# A minibinder against the McjB C-terminal domain

The surface covered by the binder ran across helices, a stretch of β-sheet and a loop carrying a tryptophan and an arginine. It belonged to a bacterial protein annotated as containing the C-terminal domain of McjB, the microcin J25-processing protein. The binder was a 69-residue miniprotein with four helices.

Target sequence: MDINKIRETATVFRNAIEVCAPSLGVIFKKFPSGACGEAVLLLGTYLIEQDLGEFQYMLGDYGARTDSNWSSHAWLQADNLVVDITADQFPEVNEKVVVQDYSKWHAKLNGKSLHIADYRILNTYTVSSLNGMYRKIIAVIKAQA

Starting binder sequence: MSPIEEVVKLFEDYFKDEGFSEEIVKRVVSRVREIVIEYYEENGEDAVKELIENPKMLEEFKYHRADYK

All structures and binding effects described here were computed, and none was measured. Each trial was compared with the baseline, the best design up to that point, which at first was the starting binder.

## The fourth helix and the first loop

If the binder carried E60A, as in the first trial, binding was predicted to go down. In the fourth helix, E60 had packed against target L122 and N123 and hydrogen-bonded to both the backbone and side chain of N123. Alanine only grazed N123. The loss probably reflected a side chain with neither the reach nor the polar tip to hold this target loop.

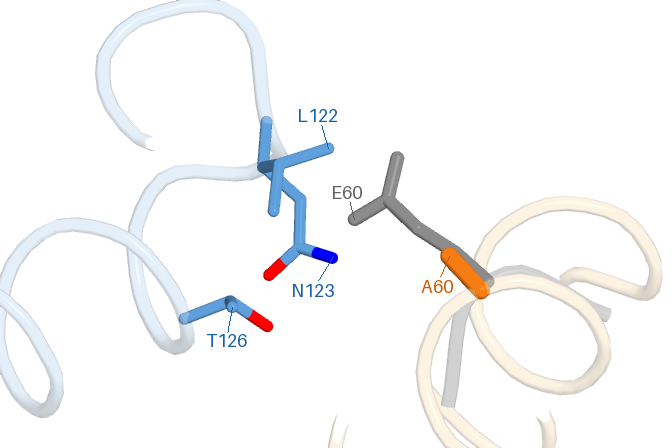
Binder E60A near target L122, N123 and T126, with the old side chain gray, the new one orange and target residues blue. These views use one predicted model apiece and draw its polar contacts as dashes; the text follows the consensus of the predictions, so the two can differ.

The G19E mutant was expected to bind about as well as the baseline. This glycine, in the binder's first loop, had only brushed target R65 and T66, and glutamate merely skimmed T66. The added charge formed no salt bridge, which suggested a position too peripheral to make use of it.

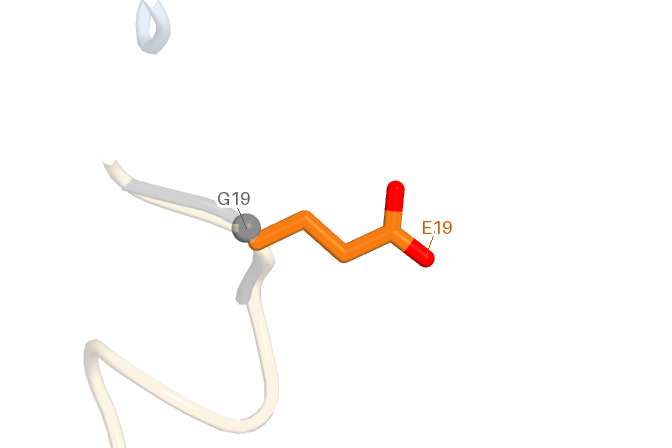
Binder G19E, with no target residue close enough to be drawn.

The takeaway for E18Q, F20Q and Y39F together was that predicted binding held steady. Binder Q18 gave up the glutamate's salt bridge to target R65, while Q20 still packed on that arginine but lost the phenylalanine's contact with target W70. In the second helix, F39 lay against target Y125 as the tyrosine had. The lost contacts seemed dispensable, although one mutation could have masked another.

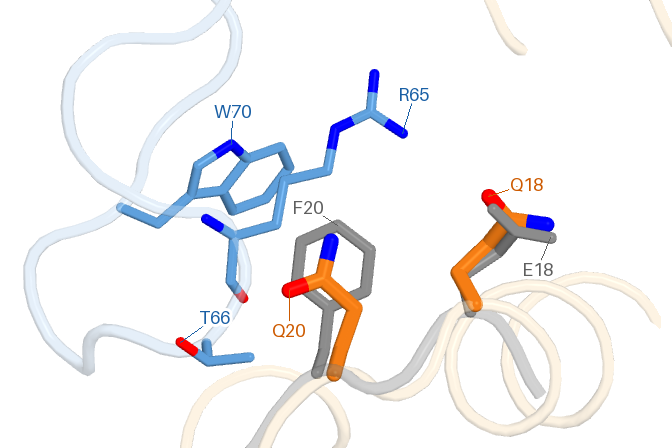
Binder F20Q and E18Q beside target R65, T66 and W70.

## The second helix and the edge of the sheet

Set against the baseline, E38D roughly matched it in predicted binding. Binder E38 had packed on target G25 and V26 and hydrogen-bonded to the V26 backbone. Aspartate, one carbon shorter, kept only the packing on V26. That hydrogen bond may have mattered little, or new bonds from the backbone of binder Y68 to target S71 and S72 may have compensated.

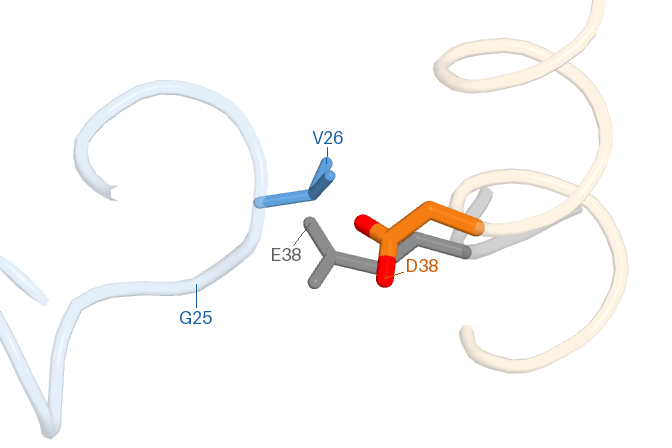
Binder E38D next to target G25 and V26.

With Y63F, the computed affinity stayed about where it was. Both rings, projecting from the binder's fourth helix, packed on L59 and L114 in the target's sheet, and the binder backbone kept its hydrogen bond to target Y57. The tyrosine hydroxyl apparently added little against two leucines.

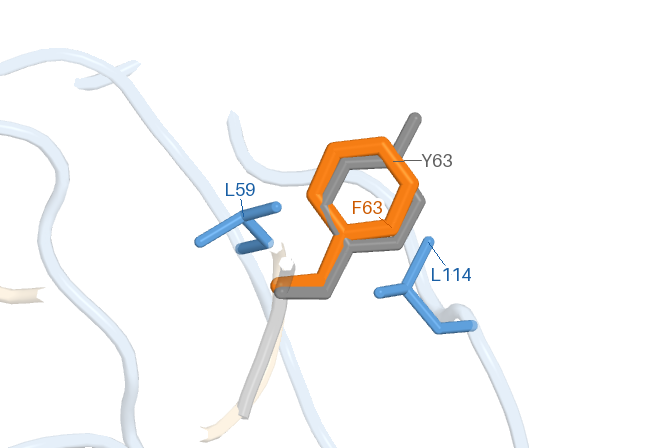
Binder Y63F against target L59 and L114.

## The tail and the tryptophan loop

When K69M was put into the binder, predicted affinity held. The terminal lysine had rested on target Q89 and F90, whereas methionine lay against target S71. Chain ends are often mobile, which may explain why changing both charge and partners made so little difference.

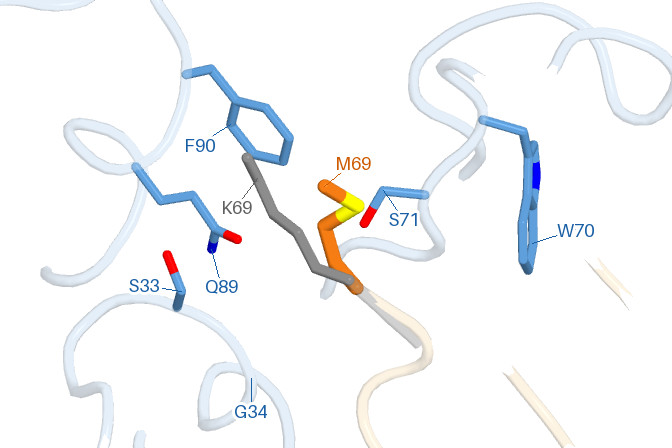
Binder K69M amid target S33, G34, W70, S71, Q89 and F90.

If F20Y was applied to the binder, modelled binding stayed flat. Tyrosine preserved the phenylalanine's packing on target R65 and W70, as suited an aromatic ring beside an arginine and a tryptophan. Binder E18, S21 and I24 also picked up contacts with that arginine, but these brought no clear advantage.

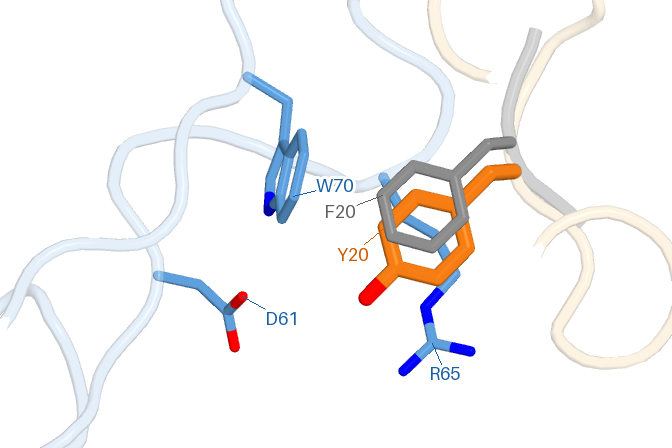
Binder F20Y near target D61, R65 and W70.

## The hydrophobic contacts

The mutant combining F20D, Y39M and E60M was expected to bind far less avidly than the baseline. No reliable bound arrangement emerged, so its contacts could not be read. The mutations removed the binder ring that had lain on target R65 and W70, the ring on target Y125, and the carboxylate bonded to target N123. Losing that carboxylate fitted the E60A result, but the damage could not be assigned to any single mutation.

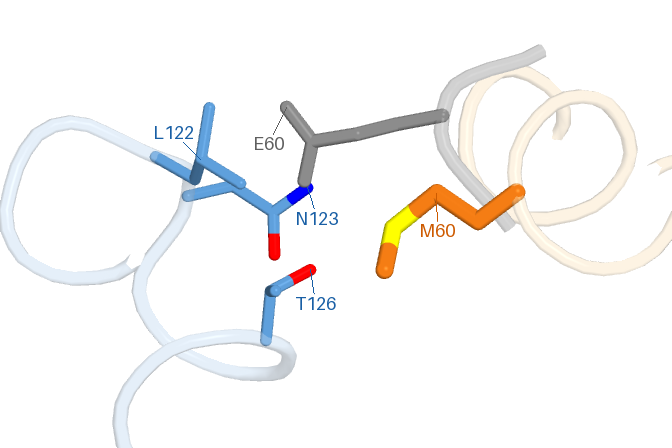
Binder E60M with target L122, N123 and T126.

For Y63I, the takeaway was that predicted binding improved, and this design became the baseline. Isoleucine kept the packing on target L59 and L114 and the backbone hydrogen bond to target Y57. Elsewhere, binder H64 gained contact with target L122, while binder R65 lost its salt bridge to target E38. These shifts did not readily explain the gain. Since phenylalanine had only equalled tyrosine, a compact, branched side chain may simply have fitted the leucines better than either ring.

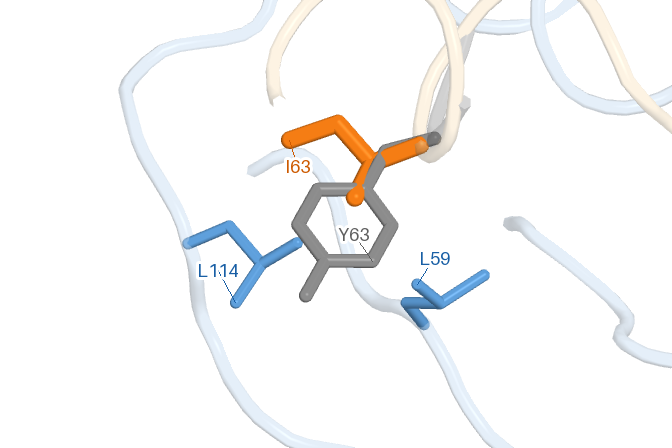
Binder Y63I against target L59 and L114.

## The surface around the target's G34

Measured against the new baseline by computation, the set R31K, E34Q and Y68K underperformed it by a wide margin. In the second helix, binder R31 had hydrogen-bonded to the backbone of target I27 and G34, and E34 had packed on target V26. Neither replacement held a stable contact. Binder K68 left the tyrosine's place on target W70, bonding instead to target G34 and S72 and forming a salt bridge with target E38. Binder F15 also lost W70. The new polar contacts apparently could not offset these losses, though no mutation was tested alone.

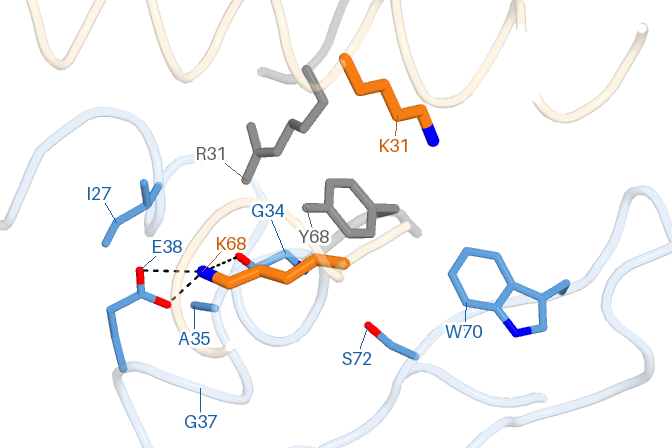
Binder Y68K and R31K among target I27, G34, A35, G37, E38, W70 and S72.

With I35V, D67N and K69P, predicted affinity remained much the same. Binder V35 kept the isoleucine's contact with target I27. N67 still packed on target C36, but left G34 and exchanged the aspartate's hydrogen bonds to the A35 and C36 backbone for one to G37. P69 settled on target G34 in place of S71, Q89 and F90. The binder's tail thus seemed able to rearrange, with no strict need for a charge at position 67.

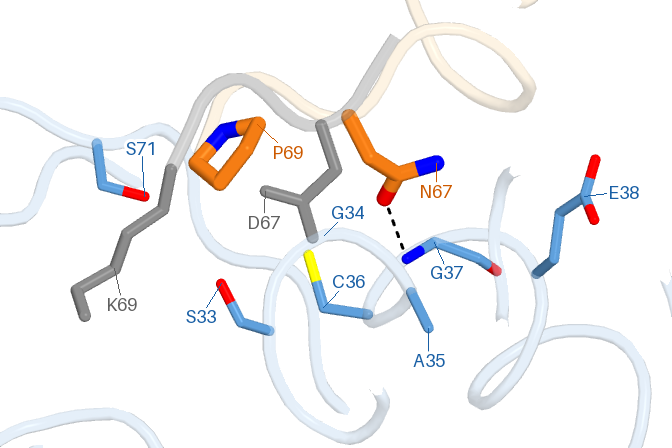
Binder D67N and K69P near target S33, G34, A35, C36, G37, E38 and S71.

## The tryptophan loop and the neighbouring strand

When F20Y was tried again, now alongside Y63I, computed affinity held. Either binder ring packed on target R65 and W70, and no other contact changed. The added hydroxyl therefore appeared neutral in both backgrounds.

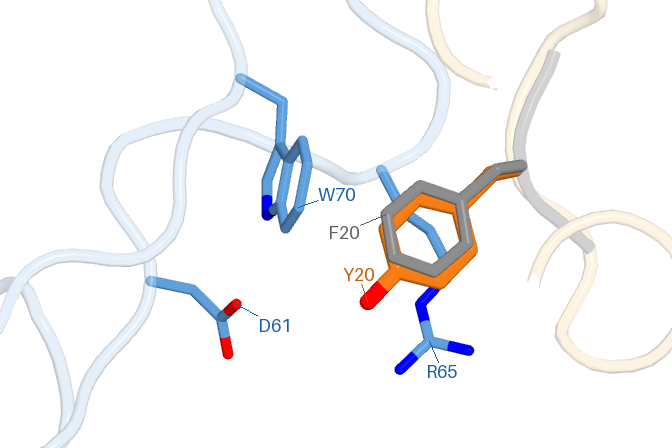
Binder F20Y in the Y63I background, beside target D61, R65 and W70.

If I24V, D67I and Y68H were applied together, binding was predicted to go up, and all three were carried into the baseline. Binder V24 kept the isoleucine's contact with target W70 and added S68. I67 abandoned the aspartate's contacts with target G34, A35 and C36 to pack on L59 and S72. H68 left the tyrosine's place on W70, packed on target C36 and S72, and hydrogen-bonded to Y57 and S72.

The end of the binder had thus moved onto the target's sheet. Extra nonpolar cover for target L59 and a small ring able to hydrogen-bond offered a plausible explanation, but the three contributions were not separated.

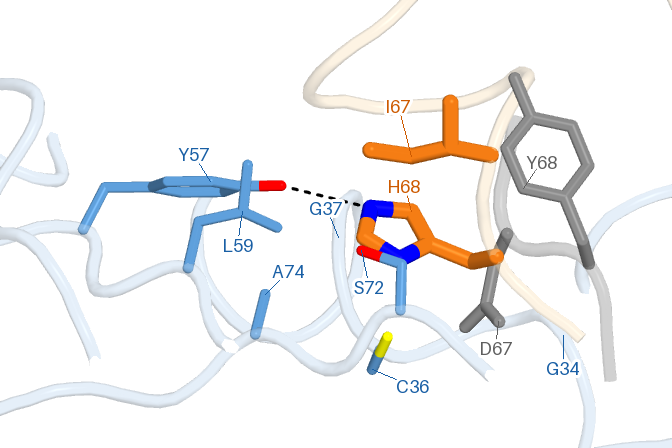
Binder D67I and Y68H, with the old binder laid onto the new pose, near target G34, C36, G37, Y57, L59, S72 and A74.

The mutant bearing V24F, E34L and H68L was expected to bind less avidly than this baseline. Binder F24 touched target W70 but no longer S68, and binder F15 and R27 lost their contacts with W70. L34 gave up the glutamate's salt bridge to target K29 and scarcely reached V26. L68 replaced the histidine's packing and side-chain hydrogen bonds with bonds from its backbone to target S71 and S72. Any of these changes could have contributed.

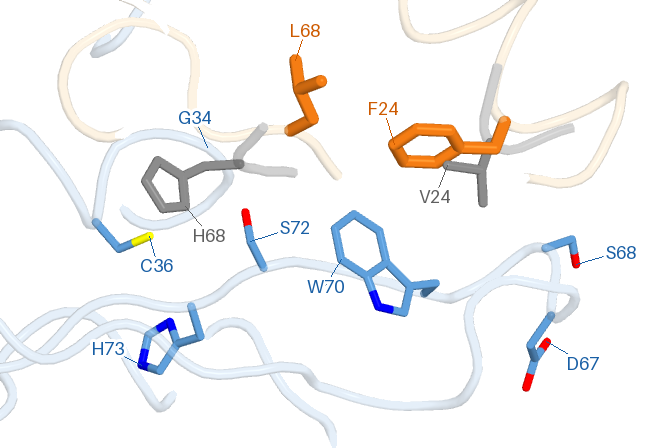
Binder H68L and V24F among target G34, C36, D67, S68, W70, S72 and H73.

The takeaway for N43L, M57A and H68F was that modelled binding held steady. Binder L43 packed on target Y125 as asparagine had, whereas A57 lost the methionine's contact with Y125 and barely reached N123. F68 lacked the histidine's hydrogen bonds but spread across target G34, C36, G37, L59, S72, H73 and A74. Broader packing may have offset the losses, but the longer list of contacts brought no net gain.

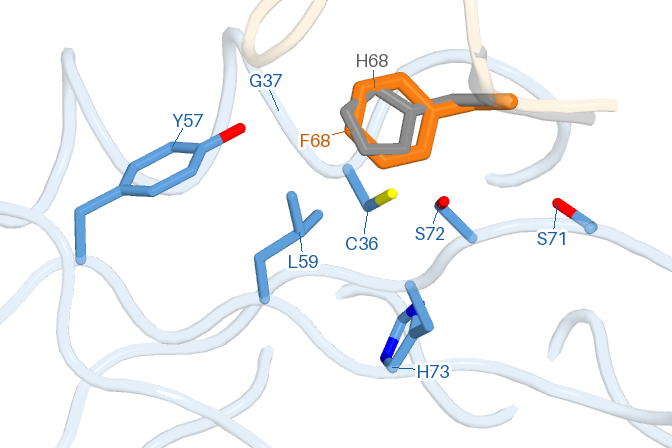
Binder H68F near target C36, G37, Y57, L59, S71, S72 and H73.

Compared with the baseline, V24F alone underperformed it in predicted binding. Phenylalanine again kept target W70 and lost S68. Once more, binder F15 came away from W70 and binder R27 lost its hydrogen bond to the W70 backbone, while binder I67 slipped from target L59 toward W70. The bulky ring probably crowded a site that accommodated isoleucine or valine. It could account for the earlier decline with E34L and H68L, although this did not prove those two harmless.

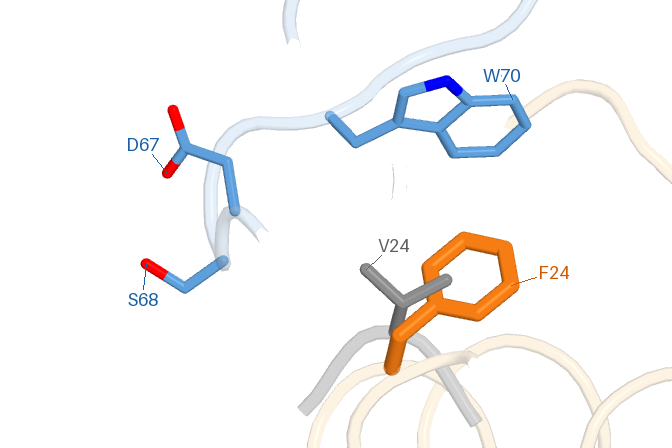
Binder V24F beside target D67, S68 and W70.

## The whole interface

The best design carried I24V, Y63I, D67I and Y68H. It was predicted to bind better than the starting binder, and its interface was modelled with confidence.

Final binder sequence: MSPIEEVVKLFEDYFKDEGFSEEVVKRVVSRVREIVIEYYEENGEDAVKELIENPKMLEEFKIHRAIHK

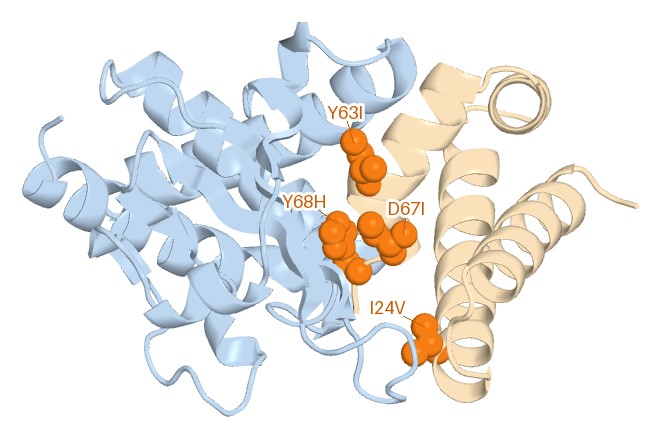
The final complex, with the target pale blue, the binder pale orange and side chains that differ from the start shown as orange spheres.

On the target's sheet, the predictions favored isoleucine over an aromatic ring at binder position 63, against L59 and L114. They also favored I67 and H68, introduced together with V24, reaching toward target L59, Y57 and S72. Phenylalanine at 68 was tolerated in one combination. At target W70, they favored a modest branched side chain at binder position 24, leaving room for binder F15 and R27. At target N123, they favored keeping the hydrogen-bonding glutamate at binder position 60.

Binder positions 19, 38 and 69 appeared permissive, and position 20 accepted either phenylalanine or tyrosine. The clearest changes to avoid were phenylalanine at 24 and alanine at 60. The predictions also weighed heavily against F20D with Y39M and E60M, and against R31K with E34Q and Y68K, combinations that each removed several established contacts at once.